Researcher: The target is a DUF2185 domain-containing protein from Bacteroidota: MTNRRNLKKLIFLILSIFGVFNSCQKTITKKFKESEKTVVFTTKFVVLENKEITSVYHYKEDNCWQFYSNDKFENYTEVAMLVGLGQIIKRDKTILEIADLPEGYFAFRKSKGEKWTIEKITD

The starting binder is an antibody Fv, numbered sequentially along each chain: VH: QVQLVQSGAEVKKPGASVKVSCKAFGYTFLRNAIHWVRQAPGQGLEWVGWIGLKSGRTNYAQKFQGRVTMTRDTSISTAYMELSRLRSDDTAVYYCARDPKIRGLRFIWGQGTMVTVSS VL: DIQMTQSPSSVSASVGDRVTIACRASESVSLNLNWYQQRPGKAPQLLIYAAFFLHSGVPSRFSGSGSGTDFTLTINSLQPEDFATYYCQQIDGGRWTFGGGTKLEIK

What does the site look like?

Modeller: Target strands present a hydrophobic patch of Val39, Phe41 and Leu82, and a loop carries acidic Glu61 and Asp62. The target stretch from Glu74 to Glu78 offers both side-chain and backbone hydrogen bonds. All structures and binding outcomes here are computer predictions, not measurements.

Researcher: Take the best design so far as the template for each mutant. What does light Ile91→Asp do?

Modeller: It is predicted to be deleterious. Aspartate still rests against target Thr77, but the pose shifts: heavy Leu105 leaves target Phe41 and Tyr76, and heavy Arg106 loses its salt bridge to target Asp62. Burying a charge in place of a hydrophobic side chain is probably costly.

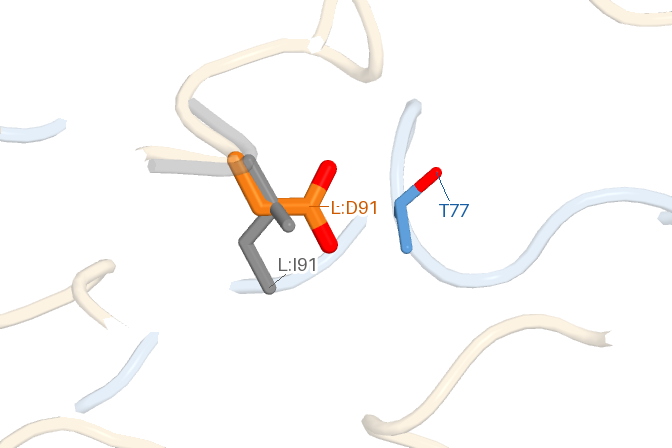
Light Ile91→Asp beside target Thr77, with the old side chain gray, the new one orange and target residues blue. Here and below, any dashes link polar atoms that lie close in one sampled model; the text counts only contacts that most of the models share.

Researcher: What about heavy Leu30→Glu, Gly52→His and Phe107→Asn with light Gly94→Thr?

Modeller: That mutant scores far below the template. In the template, heavy Leu30 and Gly52 graze target Glu74, while target Thr77 lies against heavy Phe107 and hydrogen-bonds to the light Gly94 backbone. The mutant cannot be placed reliably, so its contacts are unknown, and no single replacement can be blamed.

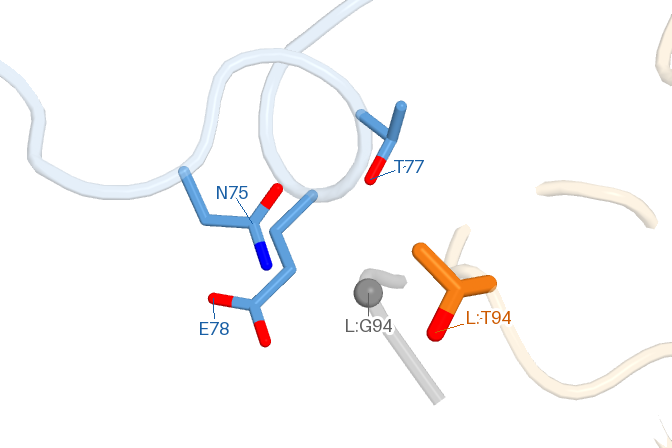
Light Gly94→Thr with target Asn75, Thr77 and Glu78.

Researcher: And heavy Arg103→Gly?

Modeller: It is predicted to be beneficial and enters the template. This CDR-H3 arginine lies against target Tyr68 and Phe73, with a backbone hydrogen bond to Tyr68. Glycine only brushes target Gln66, Tyr68 and Tyr76. The contacts do not explain the gain, though glycine may let the loop settle with less strain.

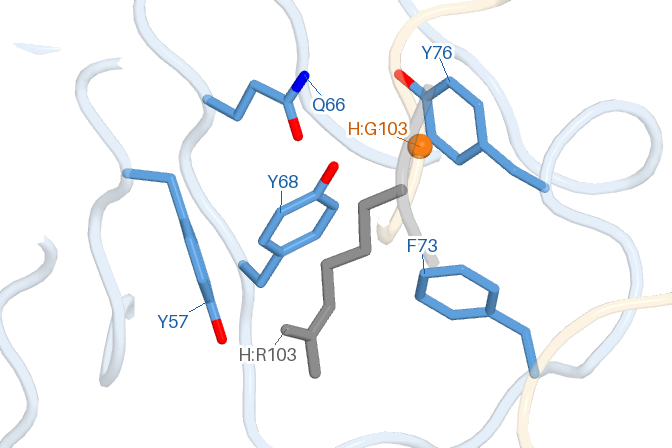
Heavy Arg103→Gly with target Gln66, Tyr68, Phe73 and Tyr76.

Researcher: How do heavy Arg31→His and Gly103→Asp fare with light Tyr49→Pro and Phe52→Tyr?

Modeller: Together they are predicted to be severely damaging. Light Tyr49, a framework residue, covers target Phe41 and hydrogen-bonds to target Asp62; proline does neither. Light position 52 loosens on target Val39, and heavy position 31 loses its faint contact with target Phe73. In a shifted pose, heavy Asp103 and Asp99 gain hydrogen bonds to target Tyr59 and Thr77 respectively, but light Gly93 loses its backbone bond to Thr77. Any of the replacements could contribute.

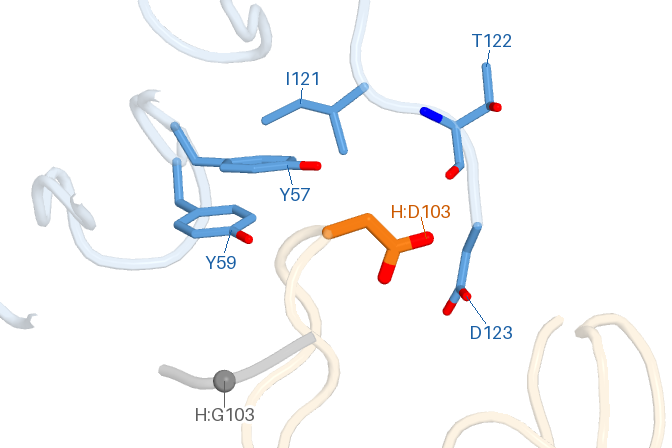
Heavy Gly103→Asp with target Tyr57, Tyr59 and Asp123.

Researcher: What happens with heavy Lys101→Arg?

Modeller: It scores below the template. Lysine forms a salt bridge with target Glu61 and touches target Tyr59 and Asp123, whereas arginine here turns to target Phe73. Heavy Lys54 and Ser55 also lose backbone hydrogen bonds to target Glu74. The charge is unchanged, but in this version of the loop it seems poorly placed.

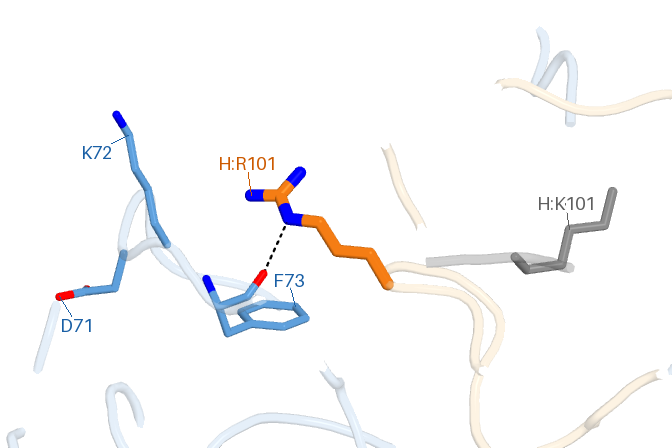
Heavy Lys101→Arg with target Asp71, Lys72 and Phe73.

Researcher: And light Gly93→Ser?

Modeller: It is predicted to be neutral, and the template keeps glycine. Either residue makes the same backbone-to-backbone hydrogen bond from CDR-L3 to target Thr77, so there appears to be room for a small side chain.

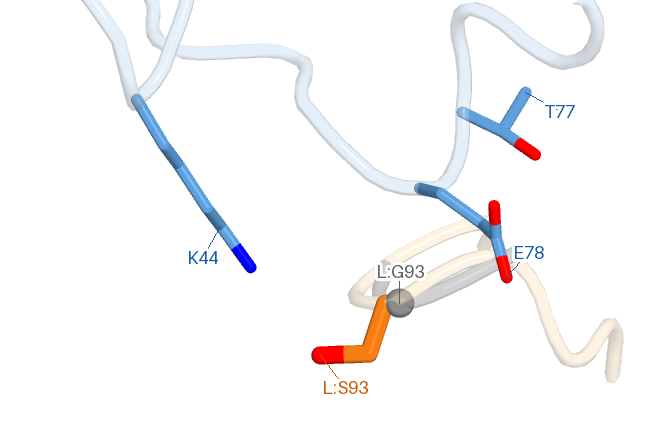
Light Gly93→Ser with target Lys44, Thr77 and Glu78.

Researcher: What about its neighbour, light Gly94→Pro?

Modeller: This one is predicted to be strongly deleterious. The backbone hydrogen bond with target Thr77 gives way to simple contact with target Glu78. Proline lacks an amide hydrogen and restricts the backbone, and either property could break that pairing.

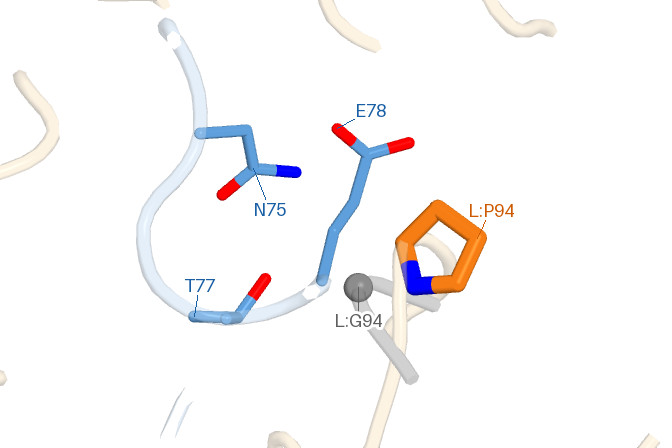
Light Gly94→Pro with target Asn75, Thr77 and Glu78.

Researcher: How does heavy Gly52→Asp do with light Asn32→Glu?

Modeller: The pair scores far below the template. No trustworthy pose emerges. Beforehand, heavy Gly52 skims target Glu74, and light Asn32 skims target Ala80 and Leu82. One new carboxylate might therefore meet a like charge and the other a nonpolar surface, but their effects cannot be separated.

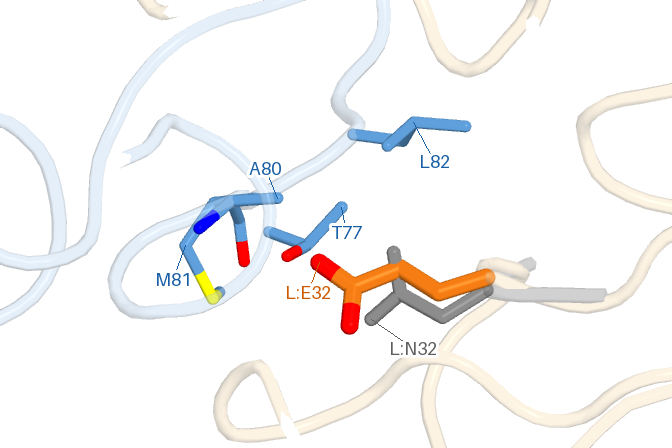
Light Asn32→Glu with target Thr77, Ala80 and Leu82.

Researcher: And heavy Gly104→Met?

Modeller: It is predicted to be damaging. Glycine lightly touches target Phe41, Gln66 and Tyr76. Methionine reaches target Tyr59 instead, and heavy Gly103 gains a backbone hydrogen bond to target Gln66. These added contacts leave the decline unexplained; perhaps the loop needs glycine's flexibility.

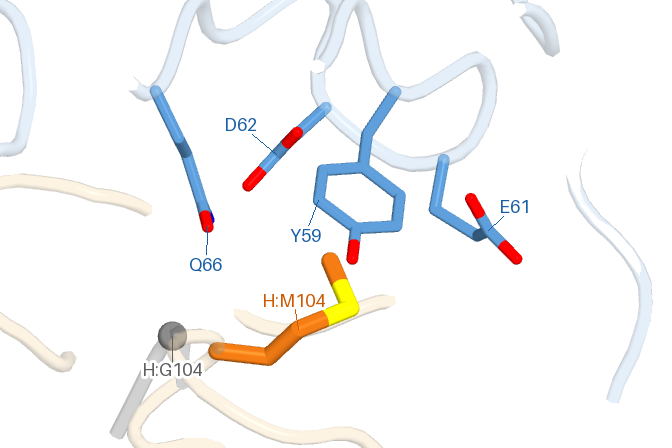
Heavy Gly104→Met with target Tyr59, Glu61, Asp62 and Gln66.

Researcher: What does light Ser30→Gly do?

Modeller: It scores above the template and is carried forward. Neither residue holds a steady contact with the target, but nearby light Asn32 gains a hydrogen bond to the backbone of target Ala80. The benefit may be indirect, through an adjustment of CDR-L1.

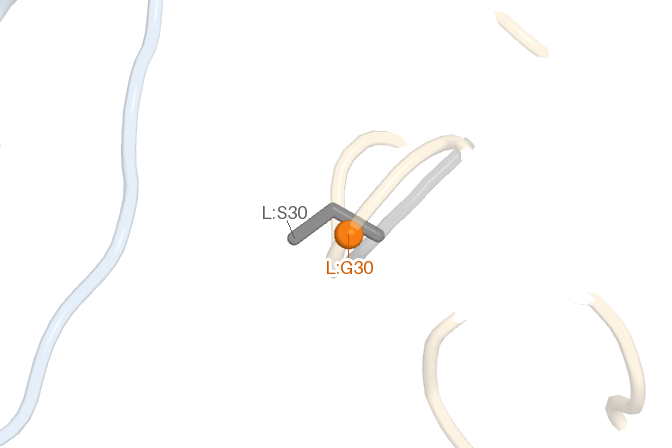
Light Ser30→Gly, with no target residue near enough to be drawn.

Researcher: What about light Ala50→Leu with light Ile91→Phe?

Modeller: They are predicted to be highly damaging. In the template, the alanine sits against target Phe41 and the isoleucine against target Thr77. Larger side chains may crowd these spots, but the mutant has no dependable pose to show whether either does.

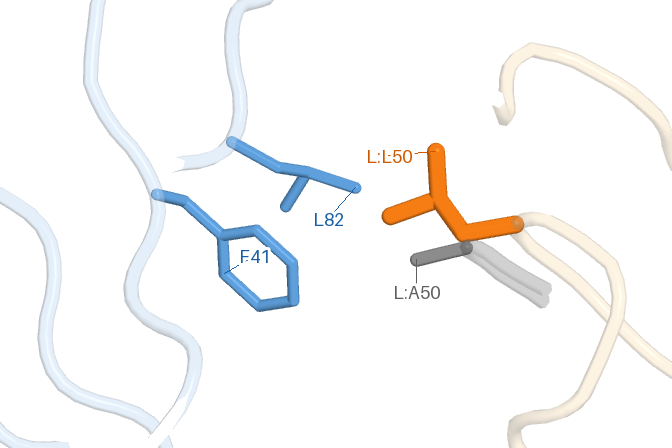
Light Ala50→Leu with target Phe41 and Leu82.

Researcher: And light Phe53→Arg?

Modeller: It is predicted to be tolerated, with no clear gain, so the template stays. This CDR-L2 phenylalanine contacts target Val39, Phe41 and Cys64. Arginine keeps the Phe41 contact and hydrogen-bonds to the backbone of target Asp62, apparently an even trade of nonpolar contact for polar.

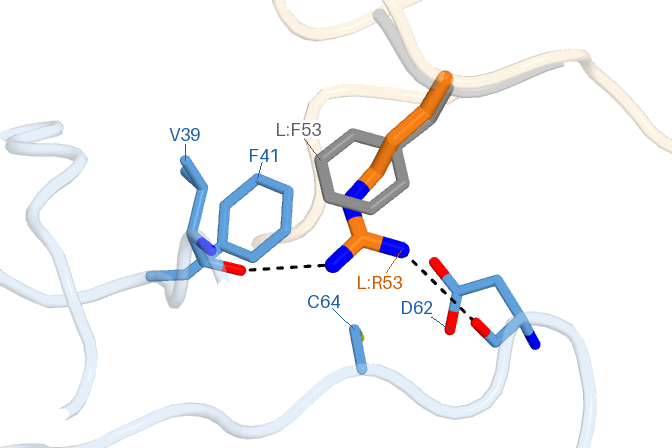
Light Phe53→Arg with target Val39, Phe41, Asp62 and Cys64.

Researcher: How do heavy Asp99→Arg and Lys101→Arg fare with light Phe53→Arg and Ile91→Leu?

Modeller: The combination is predicted to be advantageous and becomes the template. Heavy Arg99 meets target Tyr76, where aspartate has no stable partner. Heavy Lys101 by now touches only target Asp123, while arginine forms salt bridges with target Glu61 and Asp123 and leans on Tyr59. Heavy Arg106 also gains a bridge to target Glu61. Light Arg53 exchanges hydrophobic contacts for a bond to the target Asp62 backbone, light Leu91 stays on target Thr77, and light Asn32 loses its bond to target Ala80.

Added positive charge plausibly suits this acidic surface, but no replacement earns the credit alone. Heavy Arg101 by itself is deleterious in an earlier template, so context seems to matter.

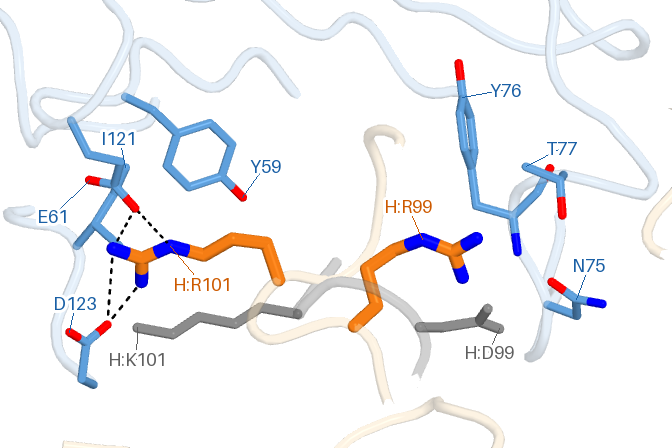
Heavy Lys101→Arg and Asp99→Arg with target Tyr59, Glu61, Tyr76 and Asp123.

Researcher: What about heavy Asn32→Tyr with heavy Pro100→Lys?

Modeller: This mutant scores above the template, and both replacements are kept. Heavy position 32 still only grazes target Glu74, and position 100 still has no lasting contact. Elsewhere, heavy Arg101 moves a salt bridge from target Asp123 to Asp62, heavy Gly103 gains a backbone hydrogen bond to target Tyr68, and light Arg53 bonds to the backbone of target Val39. The pair may act by reshaping the loops.

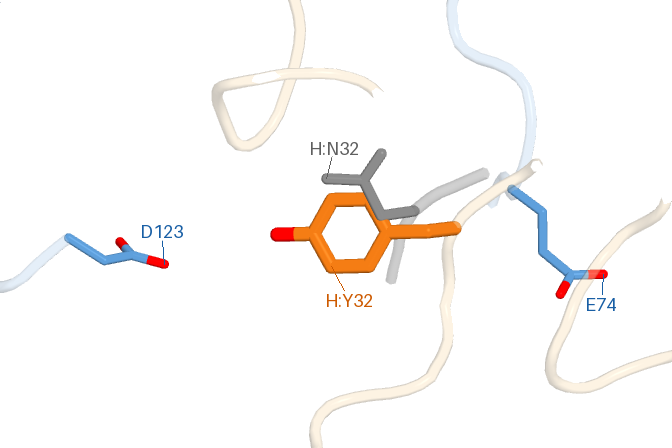
Heavy Asn32→Tyr with target Glu74 and Asp123.

Researcher: And heavy Ser55→Gly with heavy Arg101→Leu?

Modeller: They are predicted to be strongly deleterious. Glycine gives up the serine's side-chain and backbone hydrogen bonds to target Glu74. Leucine still rests on target Tyr59 but cannot pair with target Glu61 and Asp62. Heavy Lys100 picks up Glu61, apparently without making up the difference. Both replacements remove partners for target carboxylates, so either could be responsible.

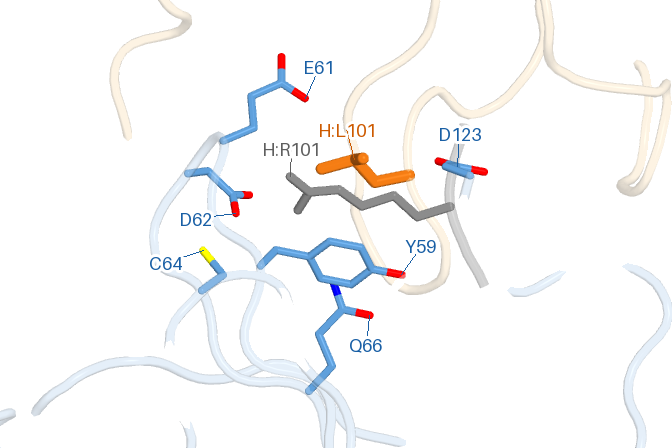
Heavy Arg101→Leu with target Tyr59, Glu61 and Asp62.

Researcher: What does heavy Tyr32→Ser do?

Modeller: It scores about level with the template, which retains tyrosine. Both residues make only glancing contact with target Glu74, although with serine heavy Arg99 loses a hydrogen bond to that residue's backbone. The aromatic ring seems dispensable.

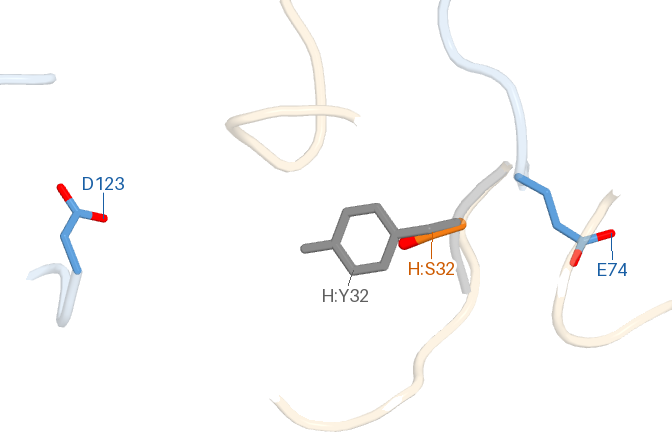
Heavy Tyr32→Ser with target Glu74 and Asp123.

Researcher: Which design comes out best overall?

Modeller: It carries heavy Asn32→Tyr, Asp99→Arg, Pro100→Lys, Lys101→Arg and Arg103→Gly, with light Ser30→Gly, Phe53→Arg and Ile91→Leu. In predicted binding it scores far above the start. Its sequence is: VH: QVQLVQSGAEVKKPGASVKVSCKAFGYTFLRYAIHWVRQAPGQGLEWVGWIGLKSGRTNYAQKFQGRVTMTRDTSISTAYMELSRLRSDDTAVYYCARRKRIGGLRFIWGQGTMVTVSS VL: DIQMTQSPSSVSASVGDRVTIACRASESVGLNLNWYQQRPGKAPQLLIYAAFRLHSGVPSRFSGSGSGTDFTLTINSLQPEDFATYYCQQLDGGRWTFGGGTKLEIK

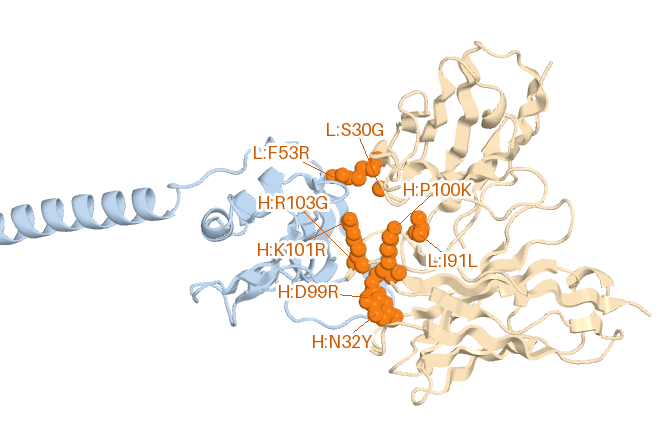
The whole final complex, with the target pale blue, the binder pale orange and side chains that differ from the start as orange spheres.

Researcher: So what does this target want from a binder?

Modeller: The predictions favor a positively charged CDR-H3, with heavy Arg101 and Arg106 facing target Glu61 and Asp62, and glycines at heavy 103 and 104. They favor hydrogen-bond donors around target Glu74, from heavy Ser55 and the neighbouring backbone, and heavy Arg57 opposite target Glu78. The target's Val39, Phe41 and Leu82 patch takes nonpolar or aromatic cover from heavy Leu105 and light Leu31, Tyr49, Ala50 and Phe52. Target Thr77 is best served by an aliphatic residue at light 91 and backbone pairing with light 93 and 94.

They disfavor proline at light 94, aspartate at light 91 and methionine at heavy 104. Combined replacements also warn, less specifically, against enlarging heavy Gly52 or light Ala50, losing light Tyr49, and removing the partners of the target's acidic residues.